Student: The site has a helical tryptophan, along with other aromatics and several acidic loop residues. What is this protein?

Tutor: Activator of Hsp90 ATPase homologue 1/2-like C-terminal domain-containing protein. Every structure and binding effect we discuss is computed, not measured.

Student: The target sequence is: MTVNGTMRALGETHGAVRVEDLYDTDIADLWQACTTPERLSRWIADVSGDLKVGATVQAVFTSTWSGPARIDVCDAPHHVLLTTEPGAEGEGQLEAWLTQEGSQTRLVVEERGLPVDKLHFYGAGWHAHLEDLRRSLAQAGPIHPQGWAEDRPAPGWNQRWTELTSEYEKAPTG

The starting minibinder is: SKAREKYGQLQYVKFIKYLVIRKLRRLGNPELEEKAKKLFEEVLRKVLNGELDEEEARDEVSEIKRRVKKELQ

A model of the two together, with the target as the first chain:
């Protein structure tokens, strides 16, 4: 199974990225991997703050994205919705859905509010994040031994992102 | 290949530039925004001219981000 990623315009200037994959674990485990700070730090981000609906957390991603996100919906173990950079010009939405499919769990992630001319960067980025999730589950632990910071991406993520960017640049935007 | 490596370096620098500039606009700092644009354009010029390898380009981008962070403090 490989990540399926798509990009679509939502108007003349903004669009969305949607990625999905099917993971060899149950929904409770995948929910924990997507929503707890210790688990998130294994594959995607360092997150601080109270993870409650209405609260705003601070995050630093393996991609070097950093900033606030407000938790709008957290319906364990199926659905989470965040508003990224709330109230700012670059405000967007990040949404995930988890569905149990037999012994596996499907994850769908969508980010909206993205500049249409930057969608391929975000598509490649989310594709790489979902691949990292697969690796972190297979190893039952962290996958970025060199770490990351606001000024330095995780090298493994960055290398893969670079490879994927050309593929997403060629892909259609619906 | 060498063409694929240069392409990857250019895409990396372009995207990090975009993220930094977006953050500076959010913070309302047009003087630092303009300074950062010039610094990133110099890195792009160096990559296009073959003056930087992959590690050097990442190091220069990281240094720009550190300088911007320090000036925001």

How do they meet?

Tutor: Binder helix 1 lays Tyr12, Phe15 and Tyr18 across a target patch containing Trp161, Phe121 and Tyr122, while its Arg22 and Arg26 pair with target Glu85. Helix 3 reaches target Thr64, Glu150 and Asp151.

Student: What do the binder mutations Tyr12His/Tyr18Asp/Arg25His do?

Tutor: They are predicted to impair binding. Binder Tyr12 rests on target Trp161, and Tyr18 on target Pro115, Lys118 and Tyr122. The variant cannot be placed reliably, so lost aromatic packing is only an inference.

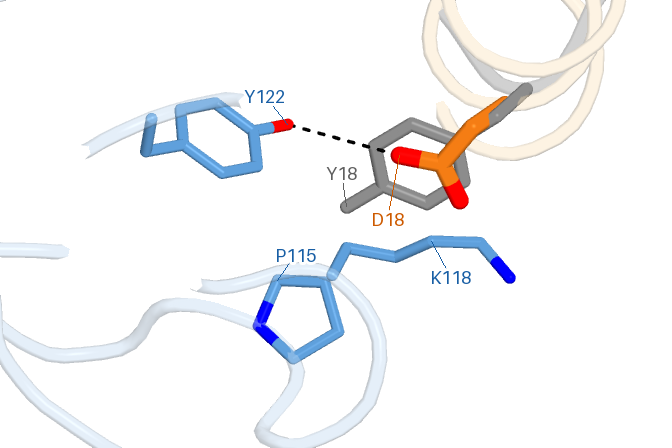
Tyr18Asp beside target Pro115, Lys118 and Tyr122, with the old side chain gray, the new orange and target residues blue. In every panel, a dashed line is a polar contact in that particular model; the text goes by what most predictions agree on, which may be fewer bonds.

Student: And Phe15Gly/Ile16Asn?

Tutor: Predicted affinity decreases sharply, and no dependable pose emerges. Binder Phe15 nestles against target Phe121, Tyr122 and Trp161, whereas Ile16 just grazes target Thr64. Glycine removes the ring and may also loosen the helix.

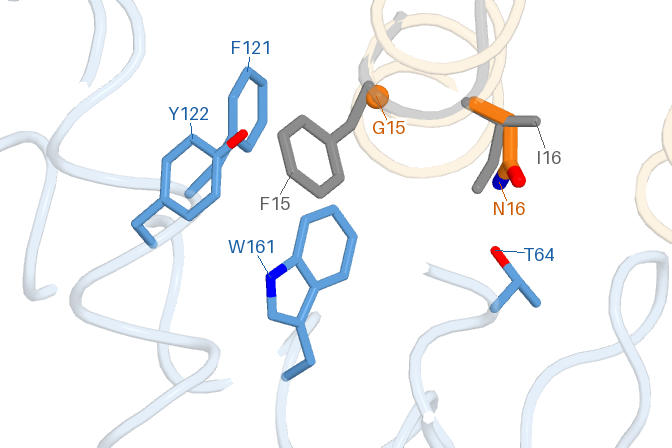
Phe15Gly/Ile16Asn overlaid on the parent pose, with target Thr64, Phe121, Tyr122 and Trp161.

Student: What about Tyr7His/Tyr18Trp/Arg22Asn?

Tutor: Predicted affinity decreases. In the parent sequence, Tyr7 hydrogen-bonds to target Glu169, and Arg22 engages target Glu85 and Tyr122. The new arrangement is uncertain, but neutral asparagine cannot form a salt bridge.

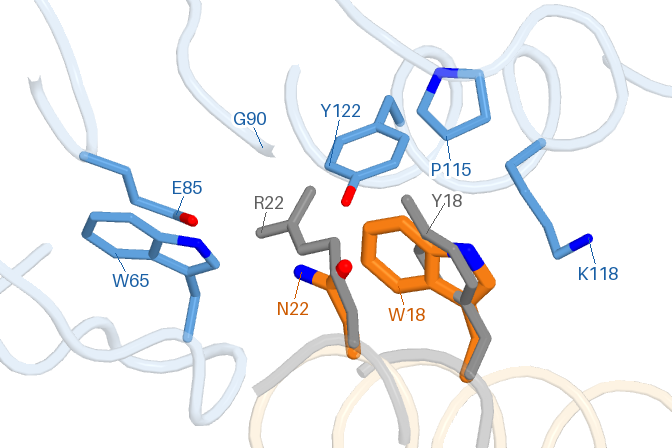
Tyr18Trp/Arg22Asn with target Glu85, Lys118 and Tyr122.

Student: How does Gln11Tyr/Tyr18Phe/Arg25Ser fare?

Tutor: It is predicted to impair binding. Tyrosine adds bulk where binder Gln11 meets target Phe121 and Thr165, and position 18 loses its hydroxyl. Without a trustworthy pose, the cause stays open.

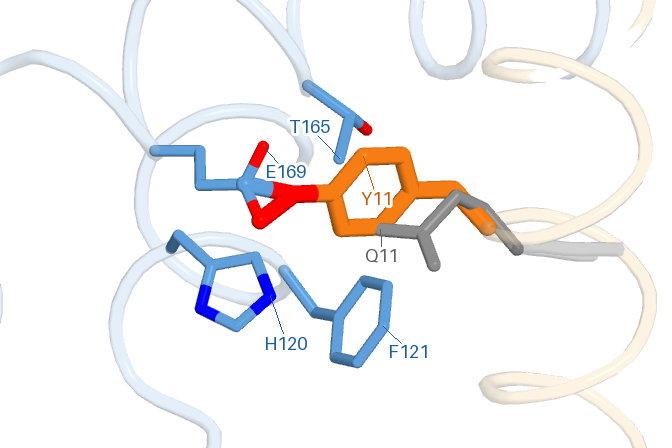
Gln11Tyr with target Phe121, Thr165 and Glu169.

Student: And Tyr7Lys/Arg58Glu/Arg66Ser?

Tutor: Predicted affinity increases greatly, and this becomes the parent sequence. Oddly, binder position 7 loses its hydrogen bond to target Glu169, position 66 loses its salt bridge to target Asp151, and Glu58 makes no lasting contact. Elsewhere, binder Phe15 gains target Lys118, Arg26 bonds to the backbone of target Ser66, and Lys69 meets target Asp151. Perhaps the whole binder settles better.

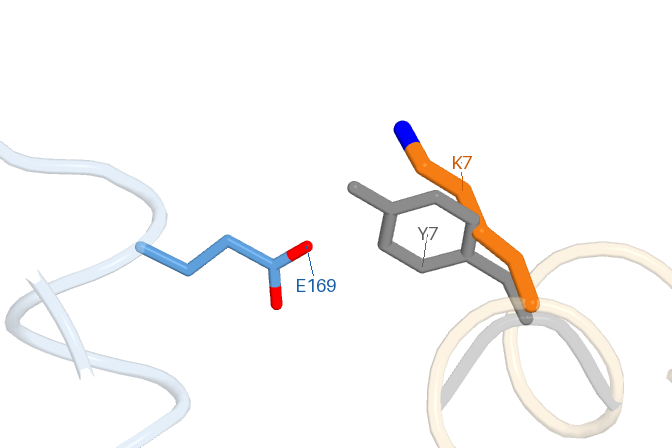
Tyr7Lys near target Glu169, with the old binder overlaid on the new pose.

Student: What happens with Gln11Asn/Arg26Tyr/Ser66Arg?

Tutor: Predicted affinity decreases. Binder Arg66 regains its salt bridge and Asn11 bonds to target Glu169, but Tyr26 keeps only target Ala88, giving up Glu85 and the Ser66 backbone. Binder Lys23 also loses its links to target Ser66 and Glu150. The losses seem to outweigh the gains.

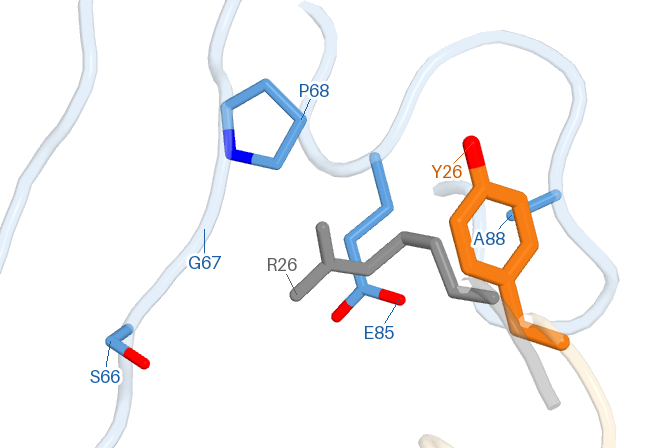
Arg26Tyr with target Ser66, Glu85 and Ala88.

Student: And Leu19Arg/Lys65Arg/Lys69Ala?

Tutor: This variant is predicted to improve binding and is carried forward. Binder Leu19 hardly reaches the target, whereas Arg19 hydrogen-bonds to target Thr64 and the Ser63 backbone. Binder Arg65 also bonds to that threonine. Arginine's reach and many hydrogen-bond donors plausibly repay the salt bridge to target Asp151 that position 69 gives up.

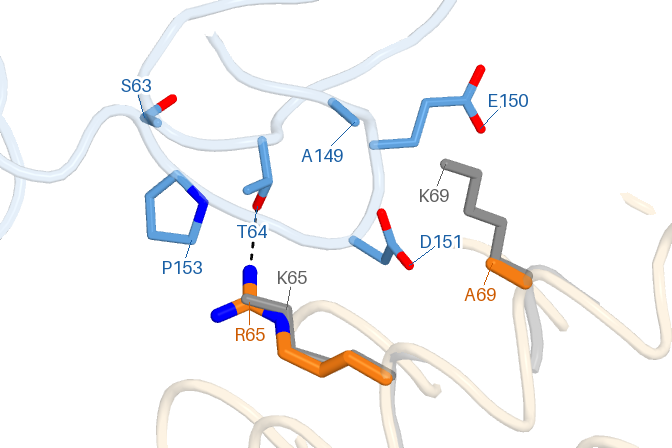
Lys65Arg/Lys69Ala with target Thr64, Glu150 and Asp151.

Student: What does Gln11Asp/Tyr12Ile do?

Tutor: Predicted affinity increases, so both mutations join the parent sequence. Binder Ile12 lies against target Trp161 as the tyrosine does, suggesting that no ring is needed there. Yet Asp11 sits near the like charge of target Glu169, and binder Arg25 loses a salt bridge to target Glu89. The contacts do not explain the gain.

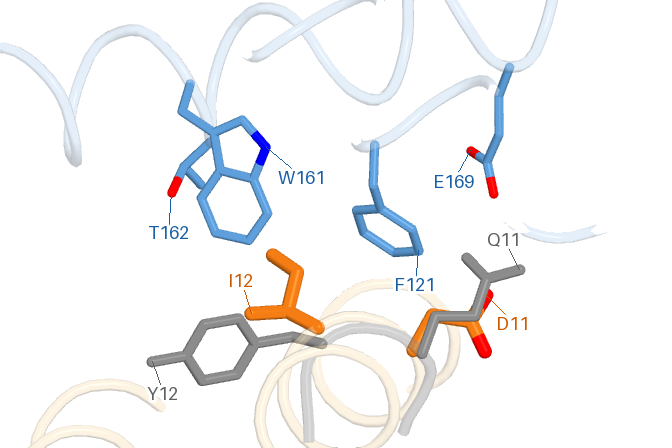
Gln11Asp/Tyr12Ile with target Phe121, Trp161 and Glu169.

Student: How about Ile12Leu/Arg25Leu/Arg26Glu?

Tutor: It is predicted to impair binding severely, with no reliable placement. Binder Arg26 holds target Glu85, Ala88 and the Ser66 backbone, and glutamate there would probably repel Glu85. The two leucines may contribute too.

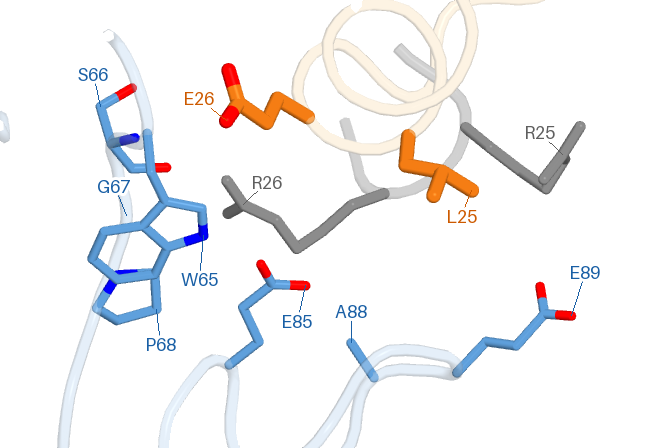
Arg25Leu/Arg26Glu overlaid on the parent pose, with target Glu85, Ala88 and Glu89.

Student: And Arg26Glu/Arg65Leu/Ser66Thr?

Tutor: Predicted affinity again decreases steeply. The binder shifts, with its Glu26 close to target Glu85, so like charges replace a salt bridge. Binder Leu65 cannot hydrogen-bond to target Thr64, and Lys23 parts from target Glu150. The charge reversal, shared with the previous variant, is a likely culprit.

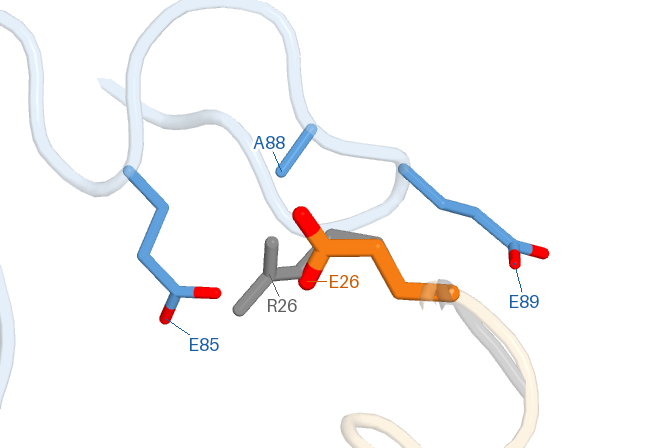
Arg26Glu near target Glu85, Ala88 and Glu89, with the old binder overlaid on the new pose.

Student: What about Lys7Arg/Arg19Met/Arg65Tyr?

Tutor: These mutations are predicted to impair binding. Binder Tyr65 preserves the contacts with target Thr64 and Asp151, and Arg7 has no steady partner. Met19 drops the hydrogen bond to the backbone of target Ser63, which may be the main cost.

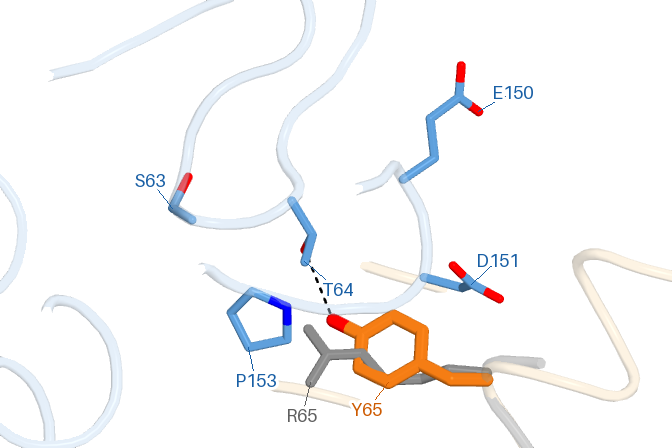
Arg65Tyr with target Thr64 and Asp151.

Student: And Phe15Thr/Arg22Met?

Tutor: There is a large decrease in predicted affinity, and the pose is unresolved. Threonine is presumably too small to span target Lys118, Phe121, Tyr122 and Trp161, while methionine offers no charge to target Glu85.

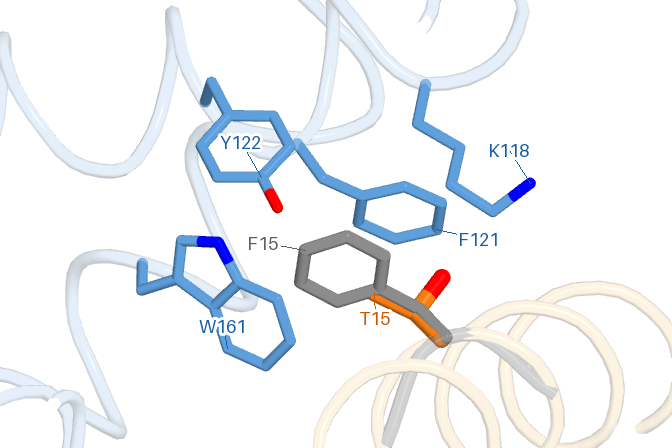
Phe15Thr overlaid on the parent pose, with target Lys118, Phe121, Tyr122 and Trp161.

Student: How does Arg19Trp/Arg22Asn/Ala69Asn do?

Tutor: Predicted affinity decreases. Binder Trp19 spreads over target Ser63, Thr64, Trp65 and Tyr122, and Asn69 still touches target Asp151. That extra packing apparently cannot offset losing position 19's backbone hydrogen bond and position 22's salt bridge to target Glu85.

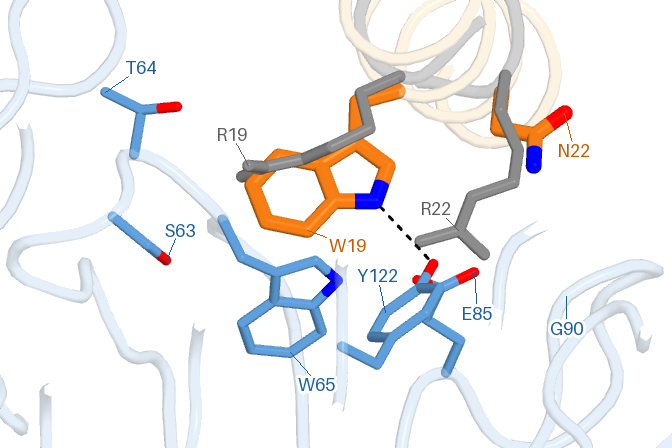
Arg19Trp/Arg22Asn with target Ser63, Trp65, Glu85 and Tyr122.

Student: And Asp11Trp/Arg22Glu/Lys23Gln?

Tutor: This is predicted to impair binding greatly. In the parent sequence, Arg22 pairs with target Glu85 and Lys23 with target Glu150. Removing both positive charges and adding an acid probably suits this surface poorly. With no credible pose, the tryptophan's role is unknown.

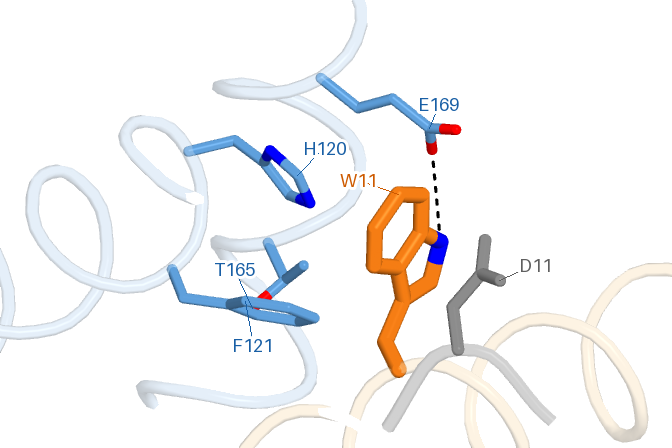
Asp11Trp with target Phe121, Thr165 and Glu169.

Student: What comes of Lys7Ile/Arg22Glu/Ser66Asn?

Tutor: A decrease in predicted affinity. Binder Asn66 gains a hydrogen bond to target Asp151, but Ile7 and Glu22 make no persistent contact, and Arg65 loses its bond to target Thor64. The missing salt bridge to target Glu85 is again a plausible cause.

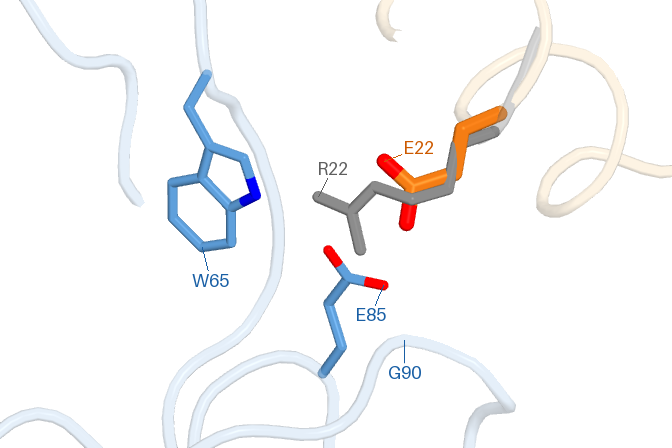
Arg22Glu with target Trp65, Glu85 and Gly90.

Student: And Phe15Asp/Arg26Tyr/Arg65Gln?

Tutor: Predicted affinity decreases drastically, and the binder's position is uncertain. Aspartate would bring a charge into the target's aromatic patch, while the arginines serving target Glu85 and Thr64 from positions 26 and 65 disappear. Any of these could matter.

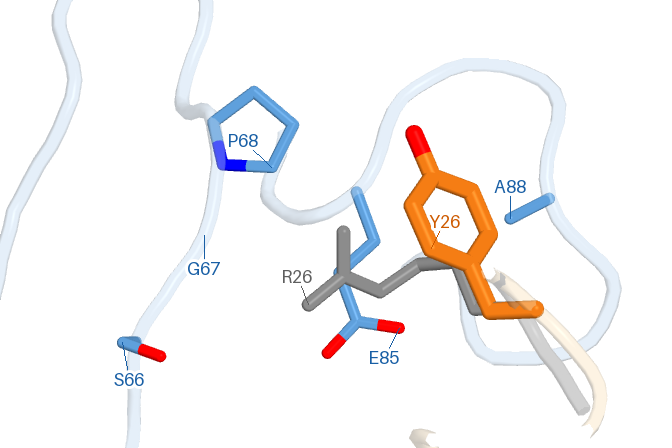
Arg26Tyr overlaid on the parent pose, with target Ser66, Glu85 and Ala88.

Student: Which design is best overall?

Tutor: The one carrying Tyr7Lys/Gln11Asp/Tyr12Ile/Leu19Arg/Arg58Glu/Lys65Arg/Arg66Ser/Lys69Ala. Its predicted affinity is far above that of the start, and its interface is confidently modelled.

Its sequence is: SKAREKKGQLDIVKFIKYRVIRKLRRLGNPELEEKAKKLFEEVLRKVLNGELDEEEAEDEVSEIRSRVAKELQ

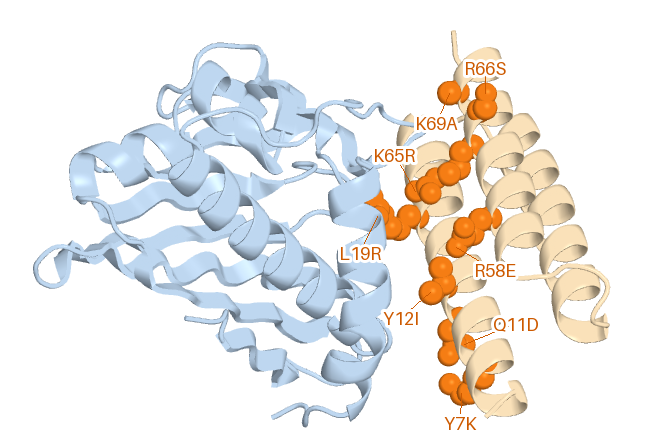
The final complex, with the target pale blue, the binder pale orange and side chains that differ from the start as orange spheres.

Student: So what does this target want from a binder?

Tutor: The predictions favor hydrophobic packing alongside long, positive side chains. On binder helix 1, Phe15 covers the target's aromatic patch, flanked by Ile12 against target Trp161 and Tyr18 against target Pro115 and Lys118. Binder Arg22 and Arg26 pair with target Glu85, and Lys23 with target Glu150. Long hydrogen-bond donors at binder positions 19 and 65 reach target Ser63 and Thr64.

They disfavor small or charged residues at binder position 15, and acidic or neutral replacements at 22 and 26. Salt bridges to target Asp151 appear dispensable. Since every variant combines mutations, each of these preferences remains an inference.